Student: What is the starting design, and how does it sit on its target?

The target is an acylphosphatase from a Clostridiaceae bacterium: MVRDFFIIKGYVQGVGFRYFVSYTAKLYDLTGWIKNCDDGSVQMEAQGKKDSLEEFINKIKIGNGFCEIEDIFINEIKPVKNERNFKIIY

The binder is a nanobody: QVQLQESGGGLVQAGGSLRLSCAASGSDFILGTTDWDRQAPGKQRELVATILTSYLISYADSVKGRFTISRDNAKNTVYLQMNSLKPEDTAVYYCNAKIYTPERGIADYWGQGTQVTVSS

Predicted starting complex, target first:
């Protein structure tokens, strides 16, 4: 089990990005959360199998056709116990 | 107030090994993607290795199989293990990292460099 913290900058708010990411995370059996930040960035944490996270990162970098990622920051963090879903936080 | 410091350089004979360290220090920061670059005198800077996470790592073709990048999150330190060193590996080695702080957000930081000299 691996867990990552993400900060994503670009044209990523108001374009369905959080819903795209949440859907994609569930397809790869990832748990965690995603939220919009006041500075226009998106932050998230995602946890799951190492190979699943690699594929997830590749998929979200491609995007949903409406967003544009300018920069992505990733930091590996300590996994949490008993997390069962991926949530959009407001 | 966040600083990167390289160490571990020196003089070594061809075929030898060195381990470089890039230590991040300061308060209230998160260390992100980290690169090792190198520059020989009169040459262009070359990207040597990149670590995004422990499972997302890339290398320049010239060092694949000989160099290994790794990270110790508890120490905020990234390592470059250099094996089977060749004279053409002689260069100043620099680390560069994306670092997040609450005050500045994401920014690029650079170390001062450490000299590696490989003699025949």
């Amino acid at each position: 089990m691996v867990r990552d913290f993400f900060i994503i900058k670009g044209y990523v708010q108001g374009v369905g990005f959080r819903y795209f990411v949440s859907y994609t995370a569930k397809l790869y059996d990832l748990t965690g959360w995603i939220k919009n930040c006041d500075d226009g960035s998106v932050q998230m944490e995602a946890q799951g199998k190492k190979d699943s996270l690699e594929e997830f990162i590749n998929k979200i970098k491609i995007g949903n056709g409406f967003c544009e990622i300018e920069d992505i920051f990733i930091n590996e963090i300590k996994p949490v116990k008993n997390e069962r879903n991926f949530k959009i936080i407001y | 107030q966040v600083q990167l410091q390289e160490s571990g350089g020196g003089l070594v004979q061809a075929g030898g090994s060195l381990r470089l360290s890039c230590a991040a220090s300061g308060s209230d920061f998160i260390l992100g993607t980290t690169d090792w670059d190198r520059q020989a005198p009169g040459k262009q800077r070359e990207l040597v290795a990149t670590i995004l996470t422990s499972y997302l790592i890339s290398y320049a073709d010239s060092v694949k199989g000989r160099f290994t990048i790794s990270r110790d999150n508890a120490k905020n330190t990234v390592y470059l293990q250099m094996n089977s060193l060749k004279p053409e590996d002689t260069a100043v080695y620099y680390c560069n990292a994306k670092i997040y702080t609450p005050e500045r957000g994401i920014a690029d930081y650079w170390g001062q460099g450490t000299q590696v000299t490989v003699s025949s």

Tutor: Numbering runs sequentially along each chain, without an antibody scheme. Every structure and outcome here is computed, and none has experimental support.

The nanobody's loops gather around the target strand running from Asp71 to Glu76. In CDR1, Ile30 rests on target Phe73 and Asn75. In CDR2, Ser54 hydrogen-bonds to target Glu76, while Tyr55 and Leu56 reach a neighbouring helix. In CDR3, Tyr100 and Ile106 cover target Ile7 and Phe73, and Lys98 forms a salt bridge with target Asp71.

Student: Does isoleucine in place of the binder's Leu31 make it bind better?

Tutor: No, predicted binding stays about the same. This CDR1 residue hydrogen-bonds to target Asn75 through its backbone, which isoleucine does equally well. The starting design remains the incumbent, the best so far and the base for the next mutant.

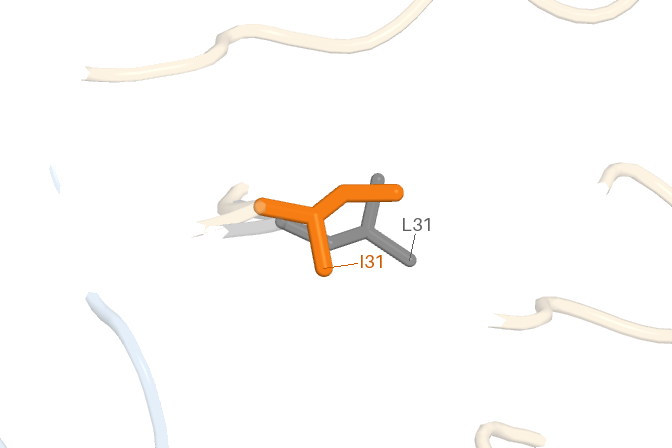
Isoleucine (orange) replaces Leu31 (gray); target residues, blue in these close-ups, are too distant to appear here. In every panel, a dashed line is a polar contact in that particular model; the discussion ignores those that don't recur across predictions.

Student: Is binding worse or better with arginine in place of Ile30?

Tutor: Neither, as modelled. Arginine keeps the contacts with target Phe73 and Asn75, reaches Phe5 and adds a hydrogen bond to Asn75. Contact with target Ile74 passes from the binder's Thr53 to its Leu52. The additions bring no clear benefit, so isoleucine stays.

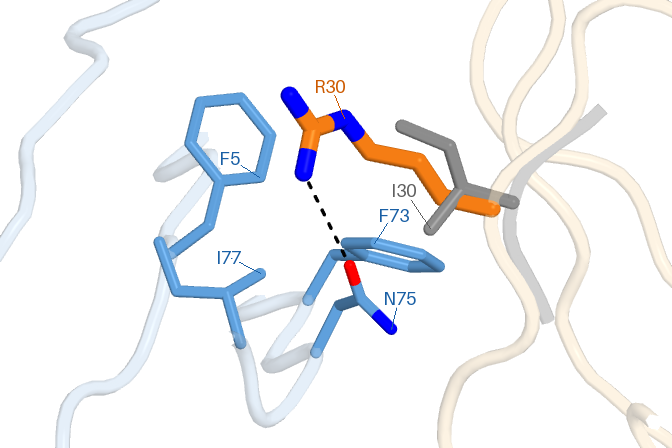
Arginine in place of Ile30, with target Phe5, Phe73, Asn75 and Ile77.

Student: Is valine in place of Ile30 a gain or a loss?

Tutor: A wash, in the prediction. Valine is a carbon smaller but still lies against target Phe73 and Asn75, so that carbon seems dispensable. The incumbent stands.

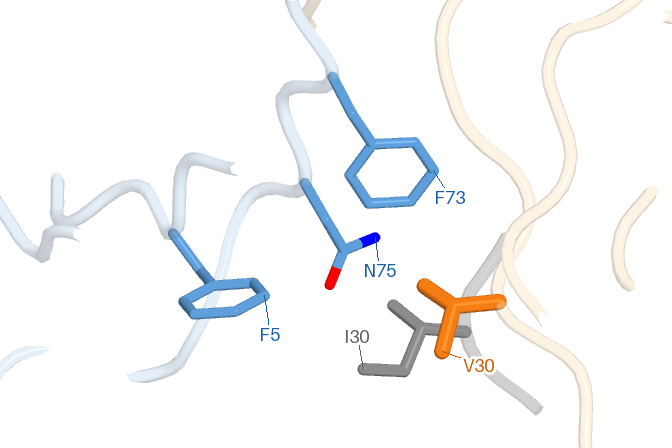
Valine in place of Ile30, with target Phe5, Phe73 and Asn75.

Student: Does tryptophan in place of Gly32 make this a weaker binder?

Tutor: Yes, it is predicted to be far weaker. This CDR1 glycine only grazes target Phe73 and Ile74. The mutant has no reliable placement on the target, so its contacts cannot be interpreted, though there may simply be no room for a side chain. Glycine stays.

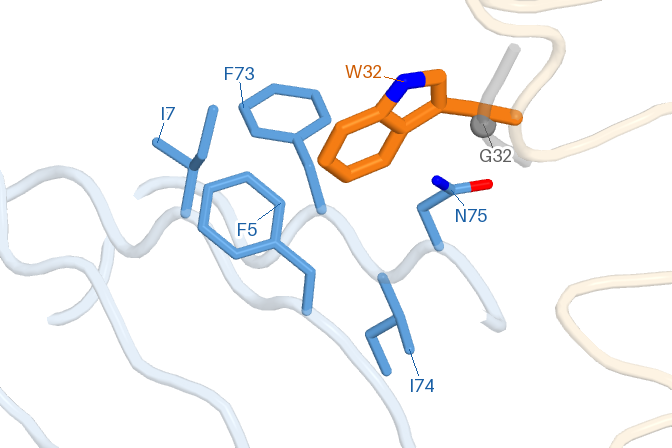
Tryptophan in place of Gly32, with target Phe5, Ile7, Phe73, Ile74 and Asn75.

Student: Does isoleucine in place of Leu56 improve binding?

Tutor: Yes, predicted binding goes up. Leucine touches Glu54 and Ile57 on the target helix, whereas isoleucine touches only Glu54. Nearby, the binder's Tyr55 gains contact with target Glu76, and its Thr53 leaves target Ile74. Branching closer to the backbone may help CDR2 settle differently, but the contacts alone don't explain the gain. This mutant becomes the incumbent.

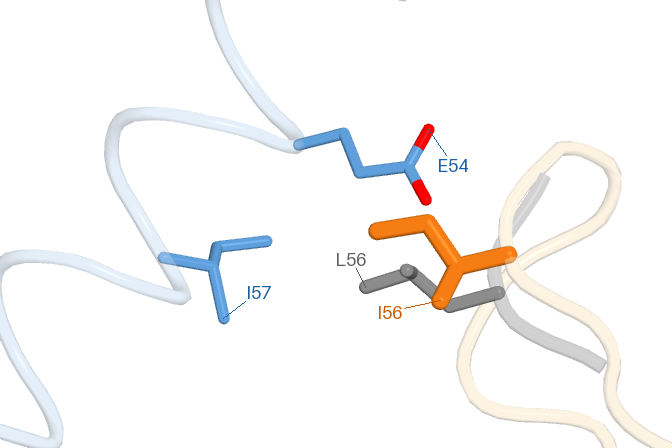
Isoleucine in place of Leu56, with target Glu54 and Ile57.

Student: Is binding worse or better with phenylalanine in place of Ile106?

Tutor: Better, as computed. This CDR3 position keeps target Ile7, Lys9 and Phe73, extends to Asp71 and Ile72, and gains a backbone hydrogen bond to Lys9. A broad ring plausibly covers these strands more fully. There are apparent costs: the binder's Asp108 approaches the similarly charged target Asp71, and its Lys98 stops packing there, though their salt bridge survives. Phe106 joins Ile56 in the incumbent.

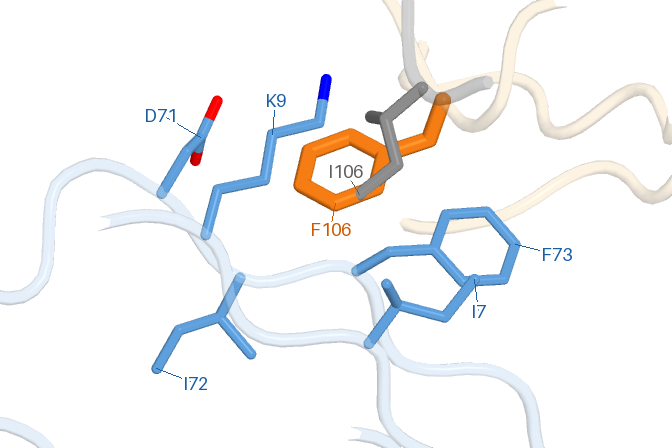
Phenylalanine in place of Ile106, with target Ile7, Lys9, Asp71, Ile72 and Phe73.

Student: Is valine in place of Leu52 a gain or a loss?

Tutor: A predicted gain. In the incumbent, this CDR2 leucine rests on target Ile74. Valine preserves that hydrophobic contact, and the binder's Thr53 now meets target Glu76. Perhaps the shorter side chain lets the loop sit more snugly. Val52 is carried forward too.

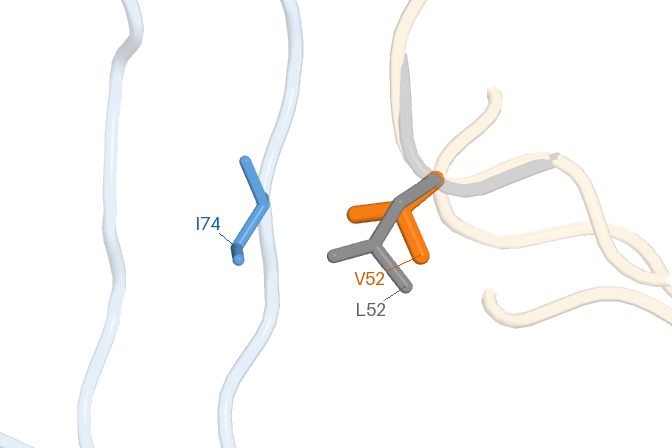
Valine in place of Leu52, with target Ile74.

Student: Does tryptophan in place of Val52 weaken binding?

Tutor: Yes, greatly, according to the prediction. Where valine sits firmly against target Ile74, tryptophan only brushes Ile74 and Lys61. The large ring probably cannot fit where a compact side chain does. Valine stays.

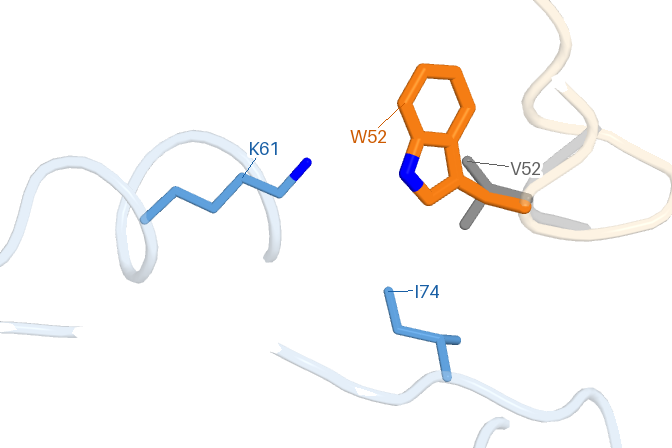
Tryptophan in place of Val52, with target Lys61 and Ile74.

Student: Does tyrosine in place of Gly32 make it bind better?

Tutor: No, modelled binding is far worse. Tyrosine presses on target Phe73, Ile74 and Asn75, a much fuller contact than glycine makes. But the binder's Ile30 loses Phe73 and Asn75, and its Leu31 loses the backbone hydrogen bond to Asn75. The ring seems to displace its own loop, and the incumbent keeps glycine.

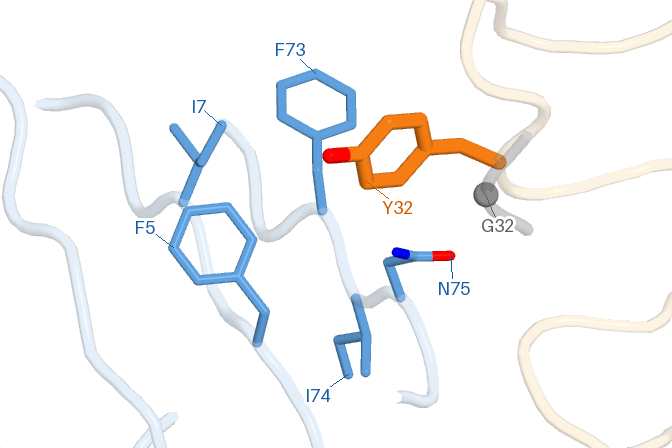
Tyrosine in place of Gly32, with target Phe5, Ile7, Phe73, Ile74 and Asn75.

Student: Is binding worse or better with tryptophan in place of Tyr55?

Tutor: Worse, in the model. This CDR2 tyrosine lies among target Val2, Asp4, Lys50, Leu53 and Glu76, and hydrogen-bonds to Asp4. Tryptophan touches the same residues but loses the bond. That suggests tyrosine's hydroxyl is valuable, though ring shape could also matter. Tyrosine is retained.

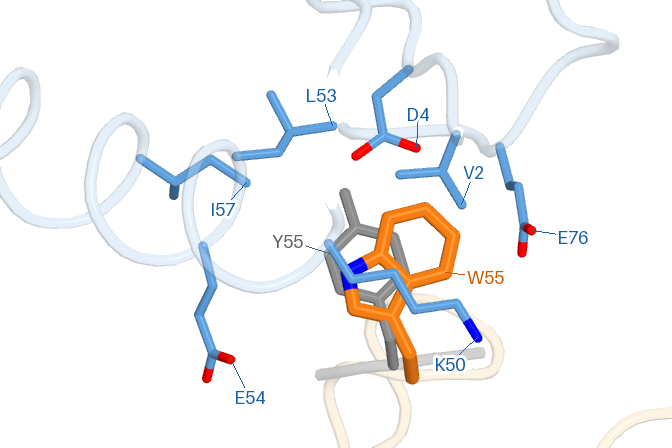
Tryptophan in place of Tyr55, with target Val2, Asp4, Lys50, Leu53, Glu54, Ile57 and Glu76.

Student: Is serine in place of Gly32 a gain or a loss?

Tutor: A large predicted loss. Serine touches target Phe73 and hydrogen-bonds to the backbone of Ile74, yet the binder's Thr53 loses target Glu76 and its Phe106 loses target Ile72. Even a small side chain appears to disturb the fit. Either space is very tight, or the loop needs a backbone shape that glycine adopts most easily. The incumbent is unchanged.

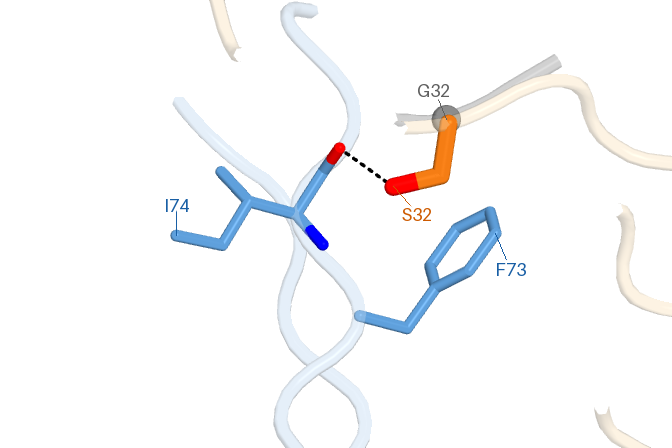
Serine in place of Gly32, with target Phe73 and Ile74.

Student: Does serine in place of Tyr100 make the binder weaker?

Tutor: Yes, it is expected to be weaker. The CDR3 tyrosine spans target Ile7 and Phe73, while serine reaches only Phe73. The binder's Thr53 also loses target Glu76. A small polar side chain probably leaves too much of this hydrophobic patch uncovered, so tyrosine remains.

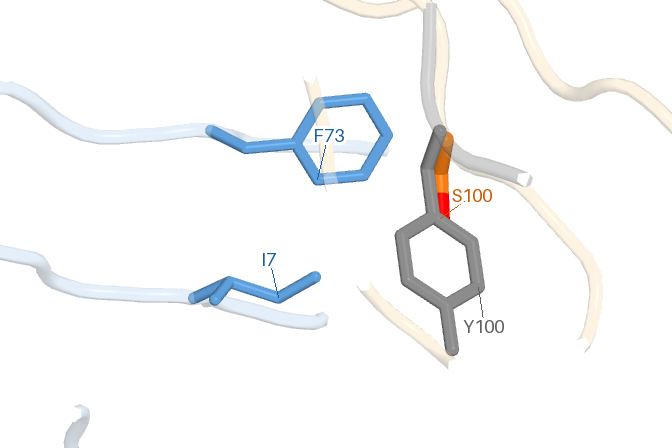
Serine in place of Tyr100, with target Ile7 and Phe73.

Student: Does phenylalanine in place of Gly32 improve binding?

Tutor: No, computed binding falls sharply. The ring meets target Phe5, Phe73, Ile74 and Asn75, but the binder's Ile30 loses Phe73. CDR2 rearranges too: Thr53 gains target Ile74, Tyr55 trades target Glu76 for Glu54, and Ile56 leaves that glutamate. Again, new local contacts seem to come at the expense of the overall fit. Glycine stays.

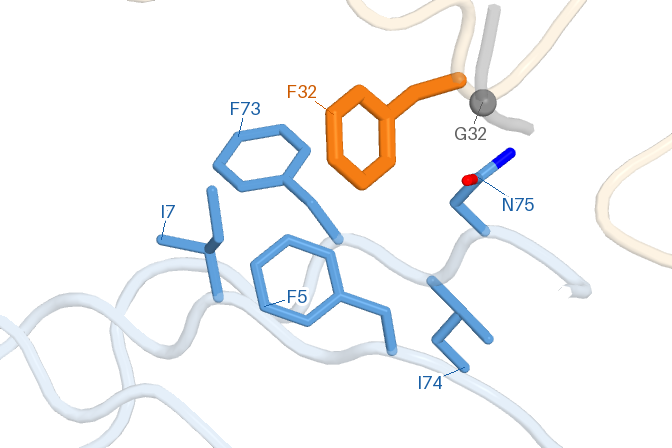
Phenylalanine in place of Gly32, with target Phe5, Ile7, Phe73, Ile74 and Asn75.

Student: On the present incumbent, is binding worse or better with valine in place of Ile30?

Tutor: Neither; the prediction is about the same. Valine again holds the contacts with target Phe73 and Asn75, so the mutations adopted in the other loops haven't made this position noticeably more selective. Isoleucine remains.

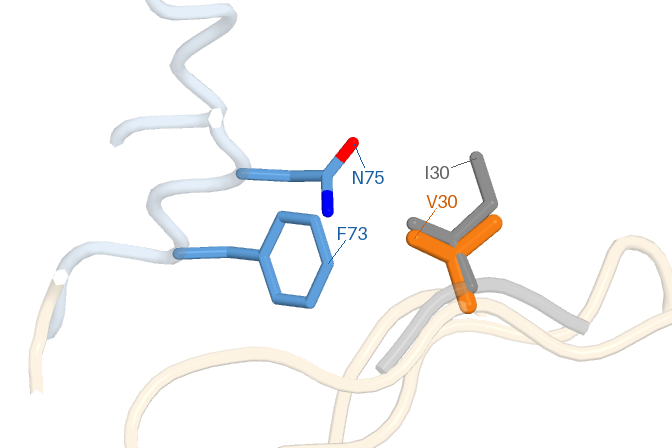
Valine in place of Ile30, with target Phe73 and Asn75.

Student: Is asparagine in place of Phe106 a gain or a loss?

Tutor: A large loss, as modelled. Asparagine still touches target Phe73 and hydrogen-bonds to Asp71, but it gives up the packing on Ile7, Lys9, Asp71 and Ile72, along with the backbone bond to Lys9. The binder's Asp108 also moves away from target Asp71, yet easing that repulsion doesn't compensate. Broad nonpolar coverage seems to matter more, and phenylalanine stays.

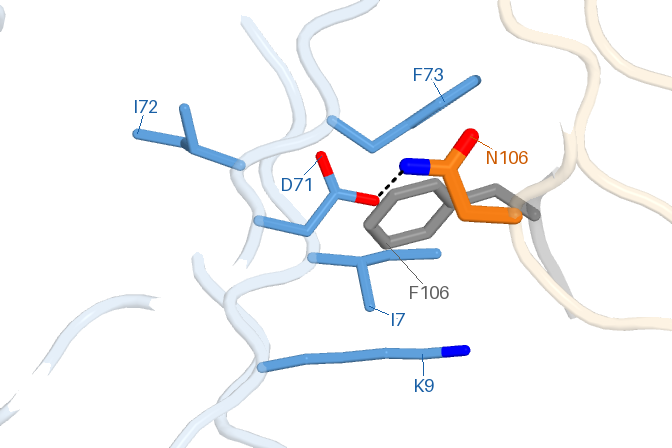
Asparagine in place of Phe106, with target Ile7, Lys9, Asp71, Ile72 and Phe73.

Student: Does arginine in place of Tyr55 weaken binding?

Tutor: Yes, the predicted drop is large. Arginine forms salt bridges with target Asp4 and Glu76 and still touches Val2 and Lys50, but loses Leu53. The binder's Leu31 also loses its bond to target Asn75, and its Ile56 leaves target Glu54. Charge pairing apparently cannot replace the fit of tyrosine's ring and hydroxyl. The incumbent stands.

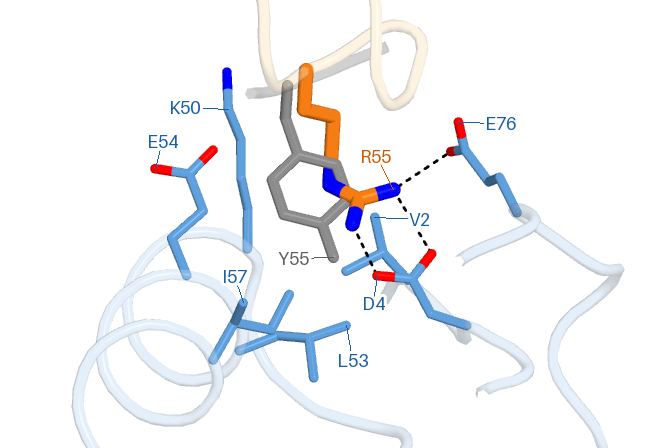
Arginine in place of Tyr55, with target Val2, Asp4, Lys50, Leu53, Glu54, Ile57 and Glu76.

Student: Does tryptophan in place of Tyr100 make it bind better?

Tutor: No, predicted binding hardly moves. Tryptophan covers target Ile7 and Phe73 just as tyrosine does. Taken with the serine mutant, this suggests that either ring supplies enough surface. Tyrosine is kept.

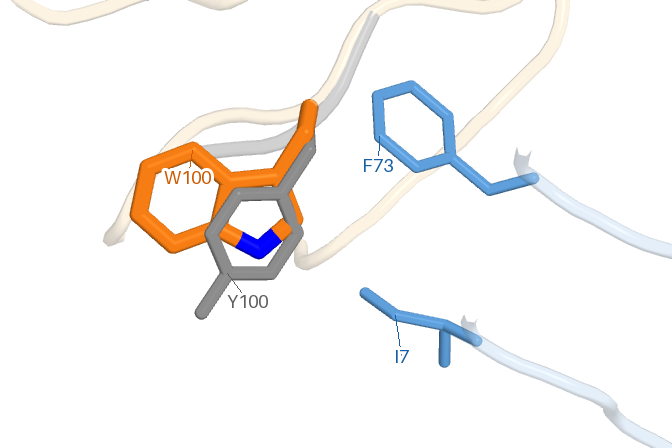
Tryptophan in place of Tyr100, with target Ile7 and Phe73.

Student: Which design is best overall?

Tutor: The one with valine in place of Leu52, isoleucine in place of Leu56 and phenylalanine in place of Ile106. It is predicted to bind far better than the starting design, although confidence in its modelled interface is only moderate.

Its sequence is: QVQLQESGGGLVQAGGSLRLSCAASGSDFILGTTDWDRQAPGKQRELVATIVTSYIISYADSVKGRFTISRDNAKNTVYLQMNSLKPEDTAVYYCNAKIYTPERGFADYWGQGTQVTVSS

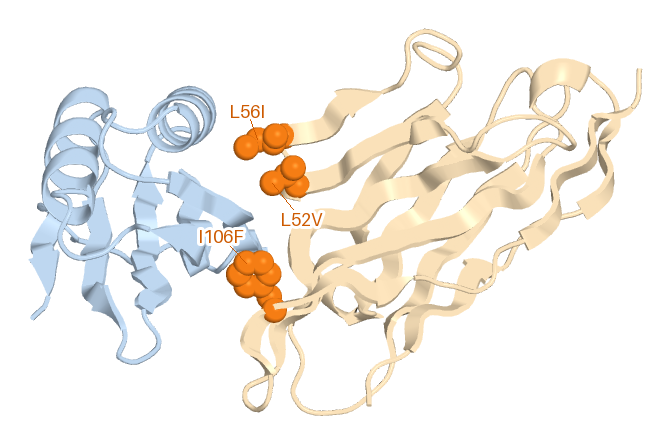
The final complex, with the target pale blue, the binder pale orange and the side chains that differ from the start as orange spheres.

Student: So what does this target want from a binder?

Tutor: The predictions favor aromatic cover over target Ile7 and Phe73, from phenylalanine at binder position 106 and tyrosine or tryptophan at 100. They also favor tyrosine at binder position 55, lying between the target's strands and helix and hydrogen-bonding to its Asp4. Beside it, compact branched side chains do best: valine at 52 against target Ile74, and isoleucine at 56 against target Glu54.

The final model retains the hydrogen bonds from binder Leu31 to target Asn75 and from binder Ser54 to target Glu76, plus the salt bridge from binder Lys98 to target Asp71, though no mutant isolates their worth. Binder positions 30 and 31 tolerate the replacements tried.

On the binder, the predictions argue against replacing Gly32, even with serine, against tryptophan at 52, against tryptophan or arginine at 55, and against small polar residues at 100 or 106. A new hydrogen bond or salt bridge does not appear to pay when the surrounding fit is lost.